Tuning an antibody against a bacterial Fe-S cluster protector protein

The target is a small bacterial Fe-S cluster protector protein. The site is a mostly helical surface with a short loop, and the binder is an antibody Fv.

Target sequence: MAEVTCARCEKVGPALDHLPMAGARGTLVRSRICVPCWELWVEESKLLINHHGIEVADPQQRKRLYPIMAEFLKLPEL

Starting antibody: VH: EVQLQQSGPELVKPGASVKISCKTSGYTFKIYDMYWVKQSLGKSLEWIGGNFPRLGMITYKQFFKGKATLTVDKSSSTAYMELRSLTSEDSAVYYCARDKEIRTYVYSFWGQGTSVTVSS VL: DIVMTQSQKFMSTSVGDRVSVTCKSSQNVKNVVAWYQQKPGQSPKALIYSASKRHSGVPDHFTGSGSGTDFTLTISNVQSADLAEYFCQQLYSATDTFGGGTKLEIK

Here is the predicted structure of the unmutated complex.
């Protein structure tokens, strides 16, 4: 399993074995974020979606999550 | 320190509208999410809705759809709630409130309240 | 909407006592529960978030516990300044439902 020095937790850990999302954002996450920190974001995003009533089928609402994800994962915004 | 300053008391007749303002002061925030809460005399807190500009969303409790309209003016850091077609059932103290950060899930800051009295 | 129930509307106690205010949700809200104190004539003030974490500046004699559907705010060594009404709130769903409140009276 490939490893990464995680941008969020700053530890060496397992890298994702697939793109978690399409495009450059998915490549950035796979190259910079360990599996445990990605799983923390997945859980946090479920709470954000549920608490704010985000319609995940609406691309405009879904795209508004990206700056929040970047902040959470300590990644640059694209 | 973050403070929420609401507009003053309103005494209005049935059928009128009021627009309550809630201005945020303090330099530590870039989040302008705002929640609104109703408290009738001697009663519990009742959630009205929230305006989430960073997410591009506004959510209302079903009962308040058509009654309340939430807006935000980012340039003045002021949130507004307009209540329309007022009746005596709308007489209450209304609060604006907000979380410190989008992810802490608590109303960290509350306005002082705006008393609305609908006279018969 | 998720209903938050505070079964006791009034509680009476003395300085130095320990009291527990309970709150029950109609659905699993995980730990996404906050507690507020409202003193007479004042706005609510946050005490607890995430069921058990104290908000900044809150004295450590306020403790929160619970998860899922059953939640408790415990006030140890009650002080006269704790005369207030206490509300729970769930923020798990898109409608942020409050409990009915528990009014604490100090003898």
């Amino acid at each position: 399993m490939a490893e990464v020095t995680c941008a969020r937790c700053e530890k060496v850990g397992p890298a994702l074995d697939h793109l978690p999302m399409a495009g450059a954002r998915g490549t950035l996450v796979r190259s910079r974020i360990c599996v445990p920190c990605w799983e923390l974001w997945v859980e946090e995003s479920k709470l954000l979606i549920n608490h704010h009533g985000i319609e995940v089928a609406d691309p405009q609402q879904r795209k508004r999550l990206y700056p929040i994800m970047a902040e959470f994962l300590k990644l640059p915004e694209l | 320190e973050v403070q929420l300053q609401q507009s003053g008391p309103e005494l209005v007749k049935p059928g009128a509208s009021v627009k309550i303002s809630c201005k945020t002061s303090g330099y530590t925030f870039k989040i302008y999410d705002m929640y609104w809460v109703k408290q009738s005399l001697g009663k519990s807190l009742e959630w009205i809705g929230g305006n989430f500009p960073r997410l591009g969303m506004i959510t209302y409790k079903q009962f308040f759809k058509g009654k309340a309209t939430l807006t935000v003016d980012k340039s003045s850091s002021t949130a507004y709630m307009e209540l329309r077609s007022l009746t005596s059932e709308d007489s209450a103290v209304y609060y604006c409130a907000r979380d410190k950060e989008i992810r802490t899930y608590v109303y960290s800051f509350w306005g002082q309240g705006t008393s609305v009295t609908v006279s018969s | 909407d998720i209903v938050m129930t505070q079964s006791q509307k009034f509680m009476s106690t003395s300085v130095g006592d320990r009291v527990s205010v309970t709150c029950k949700s109609s659905q699993n809200v995980k730990n996404v529960v906050a507690w507020y104190q409202q003193k007479p004539g004042q706005s609510p003030k946050a005490l607890i978030y995430s069921a058990s974490k104290r908000h900044s500046g809150v004295p450590d004699h306020f403790t929160g516990s619970g998860s899922g559907t059953d939640f408790t705010l415990t006030i140890s060594n009650v002080q006269s300044a704790d005369l207030a009404e206490y509300f729970c709130q769930q923020l798990y769903s898109a409608t942020d439902t409050f409990g009915g409140g528990t009014k604490l009276e100090i003898k």

None of these antibodies has been made or assayed, so every structure and binding effect is a prediction. Each mutant is compared with the template, the best design so far. Numbering is sequential along each chain, and residues without a heavy-chain or light-chain label belong to the target.

1. Q: Light-chain S93 only grazes N50 and H51. What does S93G do? A: It is predicted to impair binding. Glycine grazes the same residues, but heavy-chain Y35 and Y105 lose hydrogen bonds to H51 and the L48 backbone, respectively. A more flexible loop may unsettle its neighbors.

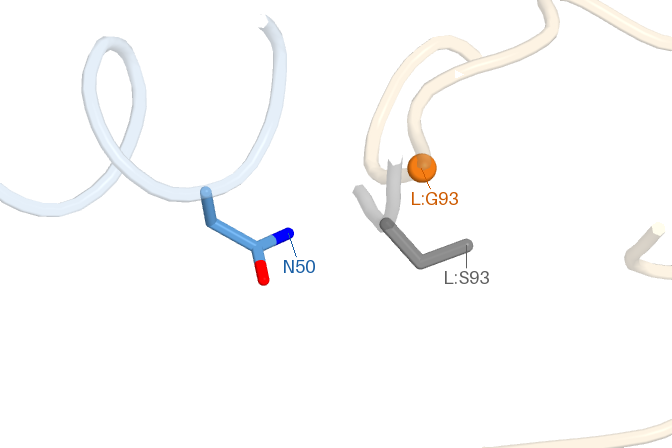
Light-chain S93G near target N50, with the old side chain gray, the new one orange and target residues blue. In every panel, a dashed line is a polar contact in that particular model; the text follows the consensus of the predictions, so the two can differ.

2. Q: Heavy-chain R103 rests against E44 and F72, while light-chain L91 contacts H51 and hydrogen-bonds to it through its backbone. What about heavy-chain R103Y with light-chain L91K? A: The pair is predicted to be neutral. Tyrosine adds packing and a hydrogen bond at I68, and lysine adds a side-chain bond to H51. A gain at one position could mask a cost at the other.

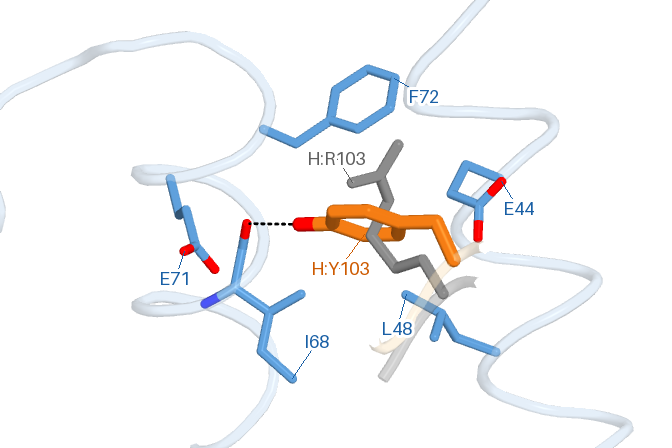
Heavy-chain R103Y with target E44, L48, I68, E71 and F72.

3. Q: How does light-chain L91S fare, replacing the leucine that lies against H51? A: The calculation disfavors it. The backbone hydrogen bond survives, but the packing disappears. Serine is probably too short to cover the histidine ring, as leucine and lysine both do.

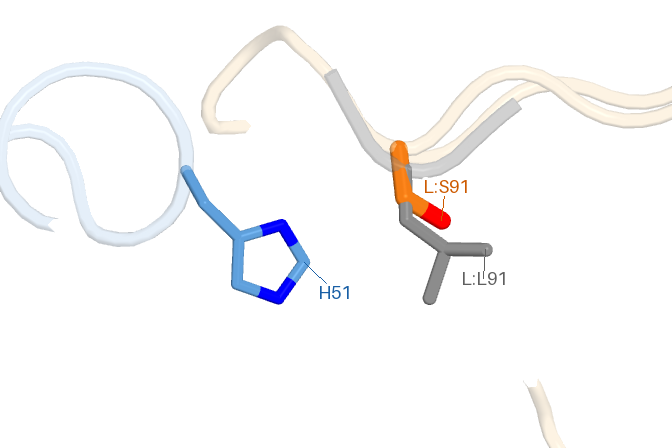
Light-chain L91S beside target H51.

4. Q: Light-chain Y92 leans on L47 and N50, and its backbone hydrogen-bonds to N50. What happens with Y92H? A: This change is expected to hurt. Histidine only brushes N50 and H51, suggesting that a smaller, more polar ring is a poor partner for L47.

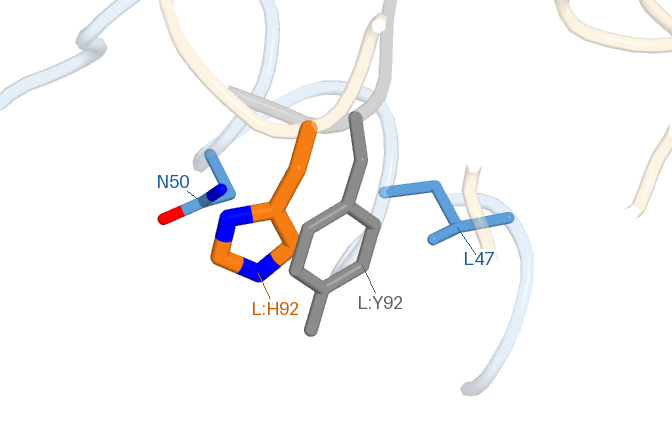
Light-chain Y92H with target L47 and N50.

5. Q: And light-chain Y92Q, at that same contact with L47 and N50? A: Glutamine is also predicted to be deleterious. It makes only glancing contacts, so both replacements point to a need for tyrosine's broad surface.

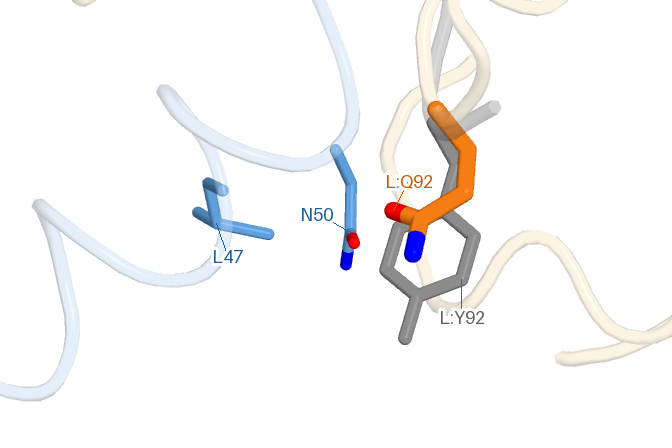
Light-chain Y92Q with target L47 and N50.

6. Q: Heavy-chain T59 hardly reaches H52. What comes of T59Y? A: The mutant is predicted to impair binding, although tyrosine lies against H52 and G53 and hydrogen-bonds to their backbones. These contacts do not explain the result. One possible cost is that heavy-chain R103 now sits near R8, another positive charge.

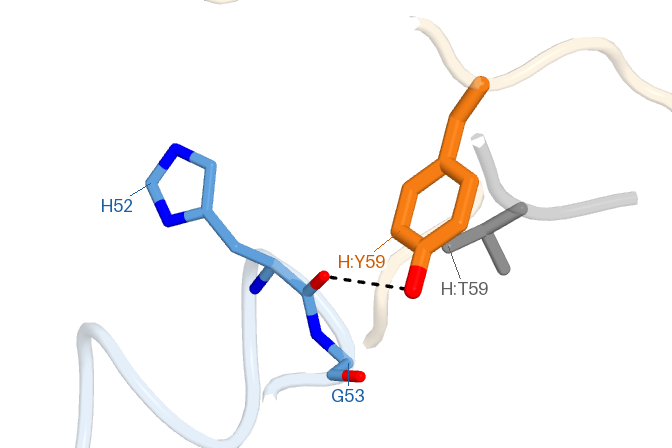
Heavy-chain T59Y with target H52 and G53.

7. Q: Heavy-chain L55 nestles among H52, I54, R64 and I68, while light-chain K30 has no steady contact. What follows from heavy-chain L55G with light-chain K30R? A: Together they are disfavored by the calculation. Arginine forms a salt bridge with E43 and touches L47, but glycine gives up leucine's packing, and heavy-chain R54 loses its salt bridge to E71. The losses plausibly outweigh the gains, though neither change is tried alone.

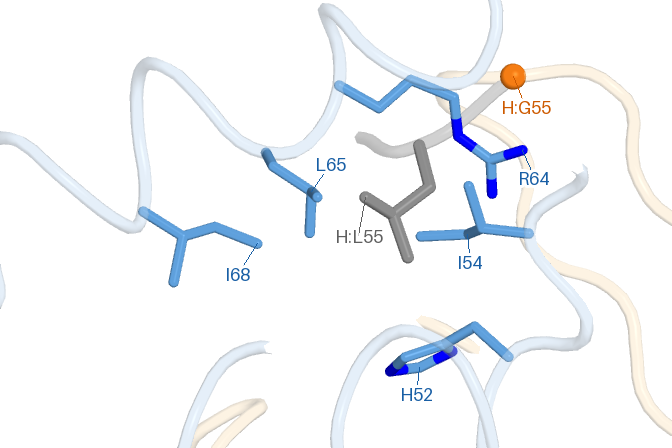
Heavy-chain L55G with target H52, I54, R64, L65 and I68.

8. Q: Back at heavy-chain R103, which touches E44 and F72, what does R103F do? A: It is predicted to improve binding and becomes the template. Phenylalanine keeps those contacts and adds W41, L48 and I68, while light-chain V32 meets L47. This largely hydrophobic patch probably suits a ring better than a charge. Tyrosine also reaches I68 in mutant 2, where the accompanying change obscures its effect.

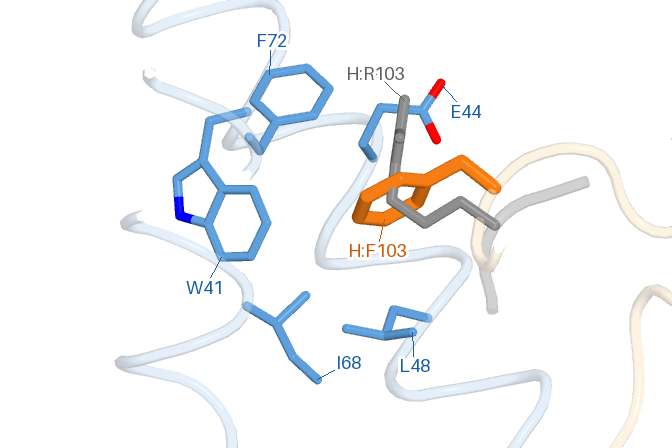
Heavy-chain R103F with target W41, E44, L48, I68 and F72.

9. Q: Heavy-chain Y105 contacts L47 and H51 and hydrogen-bonds to the L48 backbone. What is the effect of Y105F? A: Little difference in binding is predicted. The hydrogen bond goes with the hydroxyl, but the ring sits against L47, L48 and H51 and appears to do most of the work.

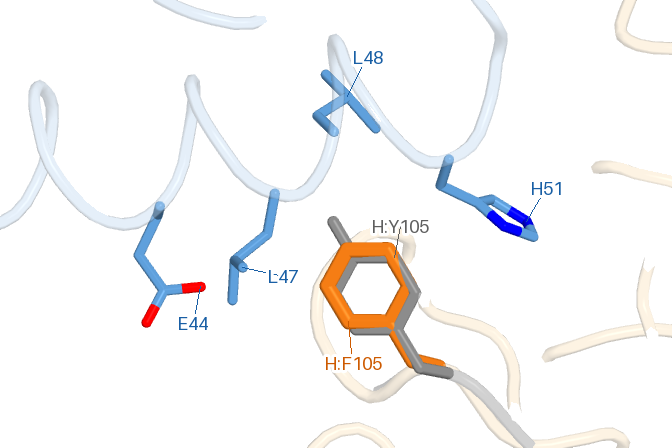
Heavy-chain Y105F with target E44, L47, L48 and H51.

10. Q: Heavy-chain Y35 both touches and hydrogen-bonds to H51. How does Y35V compare? A: Valine is expected to hurt. It makes no lasting contact, light-chain L91 stops packing against H51, and heavy-chain D33 loses a hydrogen bond to H52. Tyrosine's reach may help organize the pocket around both histidines.

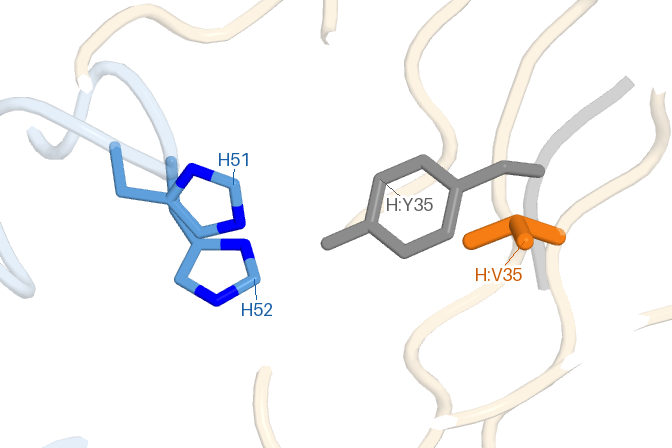
Heavy-chain Y35V with target H51 and H52.

11. Q: In the current template, light-chain D96 only skims H51. What about D96H? A: The calculation favors this change, and it is carried forward. The new histidine presses against H51 and hydrogen-bonds to its backbone, while heavy-chain Y35 loses its packing there. A ring likely fills this space better than a short, charged side chain.

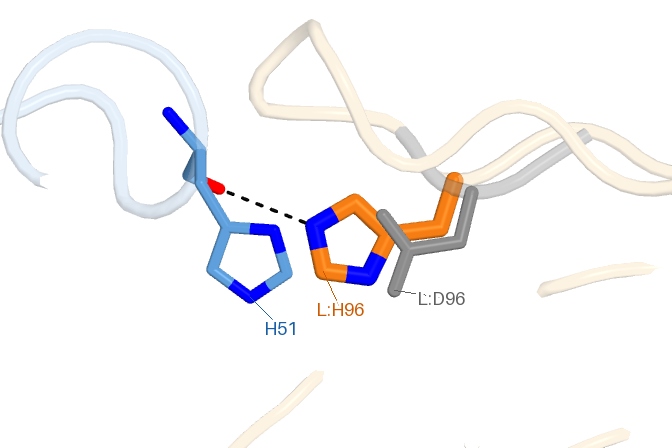
Light-chain D96H beside target H51.

12. Q: Heavy-chain Y32 has no steady contact, and heavy-chain F52 rests on the target's H52. What does Y32H/F52Y do? A: The pair is predicted to be beneficial, and both changes join the template. The new histidine stays off the target, and the tyrosine keeps the H52 contact. The contacts offer no explanation, and neither change can be credited separately.

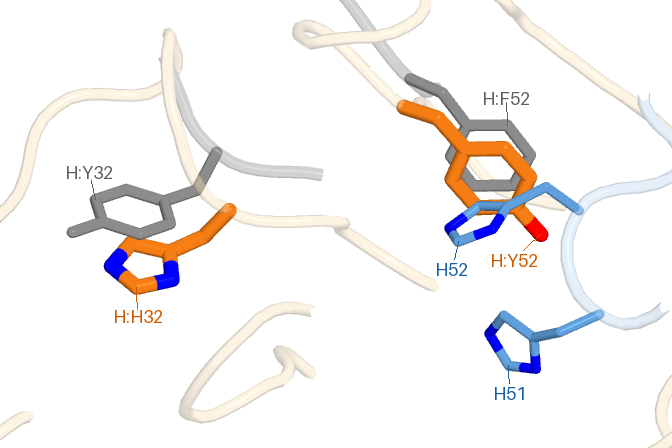
Heavy-chain Y32H/F52Y with target H51 and H52.

13. Q: Heavy-chain Y105 now hydrogen-bonds to E44 as well as the L48 backbone, and still touches L47 and H51. How does Y105F fare in this setting? A: Again, it is predicted to be neutral. Both bonds vanish while the ring covers L47, L48 and H51, which suggests the hydroxyl is dispensable. The template keeps tyrosine.

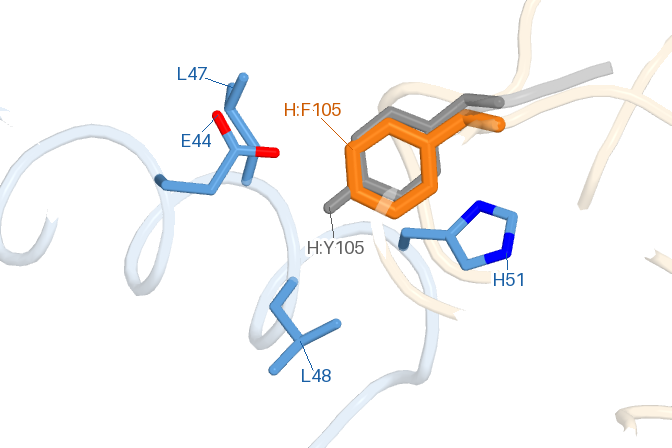
Heavy-chain Y105F in the updated template, with target E44, L47, L48 and H51.

14. Q: Light-chain A94 shares a backbone-to-backbone hydrogen bond with N50. What happens with A94S? A: The calculation shows no real preference. Serine keeps the same bond, which presumably works with either small side chain.

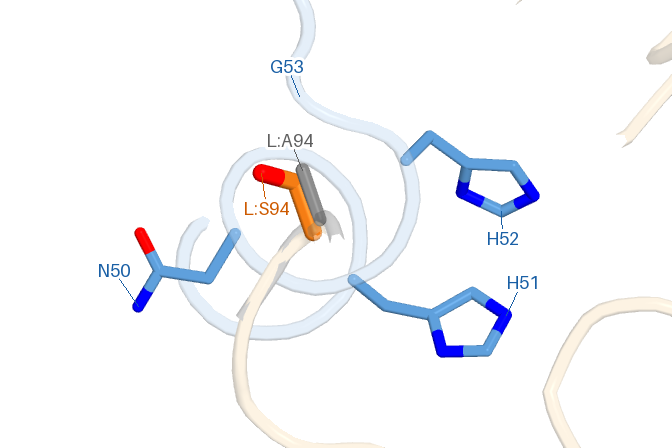
Light-chain A94S with target N50, H51, H52 and G53.

15. Q: Heavy-chain E101 makes no steady contact with the target. What does E101S do? A: It is expected to help and enters the template. Serine makes no contact either, but its neighbors shift: heavy-chain I102 meets H52, heavy-chain F103 trades W41 for E71, and heavy-chain Y105 packs against E44. Removing a negative charge may let the loop settle against a surface bearing glutamates.

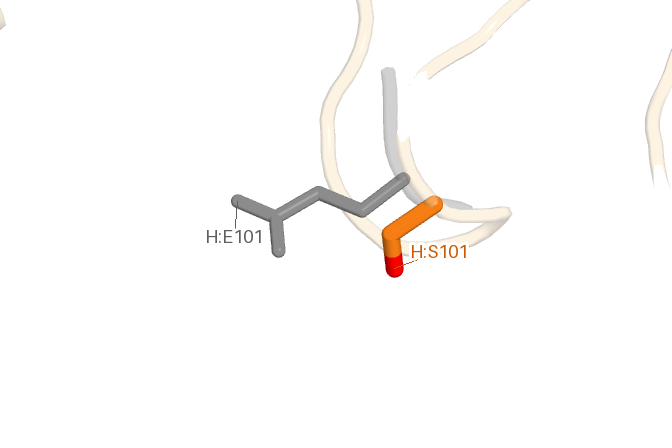
Heavy-chain E101S, with no target residue close enough to be drawn.

16. Q: Heavy-chain Y52 lies against the target's H52. What about Y52W? A: Tryptophan is predicted to impair binding. It keeps that contact, and heavy-chain L55 gains contact with R64, but heavy-chain Y35 loses its hydrogen bond to H51. The larger ring may crowd a pocket that accommodates phenylalanine or tyrosine.

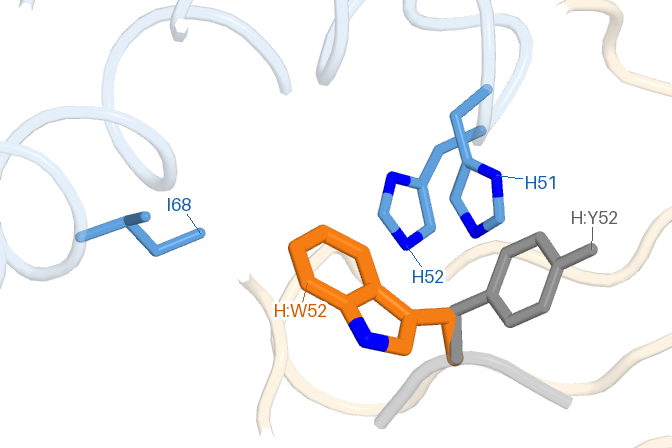
Heavy-chain Y52W with target H51, H52 and I68.

The best design overall is mutant 15, carrying heavy-chain Y32H/F52Y/E101S/R103F and light-chain D96H. It is predicted to bind far better than the starting antibody, with a confidently modelled interface.

Final antibody: VH: EVQLQQSGPELVKPGASVKISCKTSGYTFKIHDMYWVKQSLGKSLEWIGGNYPRLGMITYKQFFKGKATLTVDKSSSTAYMELRSLTSEDSAVYYCARDKSIFTYVYSFWGQGTSVTVSS VL: DIVMTQSQKFMSTSVGDRVSVTCKSSQNVKNVVAWYQQKPGQSPKALIYSASKRHSGVPDHFTGSGSGTDFTLTISNVQSADLAEYFCQQLYSATHTFGGGTKLEIK

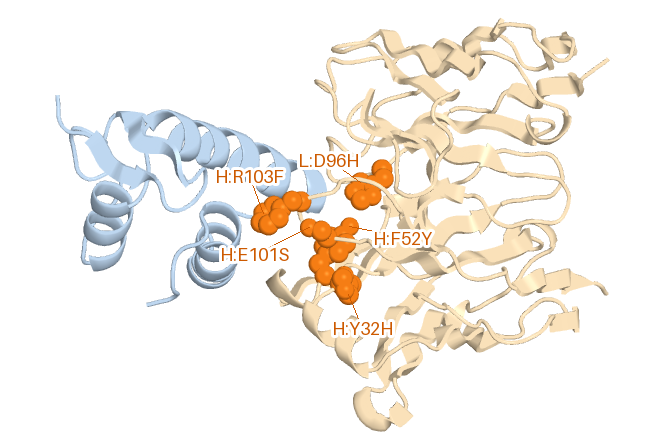
The final complex, with the target pale blue, the antibody pale orange and the changed side chains as orange spheres.

So what does this target want? The predictions favor enclosing H51 with rings and hydrogen bonds, using heavy-chain Y35, light-chain H96, a long side chain such as light-chain L91, and tyrosine or phenylalanine at heavy-chain 105. Against H52, they favor a single ring at heavy-chain 52, with heavy-chain L55 bridging to I54.

The predictions also favor phenylalanine at heavy-chain 103 for the patch around I68 and F72, serine over glutamate at heavy-chain 101, and light-chain Y92 against L47 and N50. The final model has salt bridges from heavy-chain R54 to E71 and light-chain K30 to E43, though neither is probed alone.

The changes to avoid, by these calculations, are small side chains at heavy-chain 35 or light-chain 91, smaller polar ones at light-chain 92, glycine at light-chain 93, and added bulk such as tryptophan at heavy-chain 52 or tyrosine at heavy-chain 59.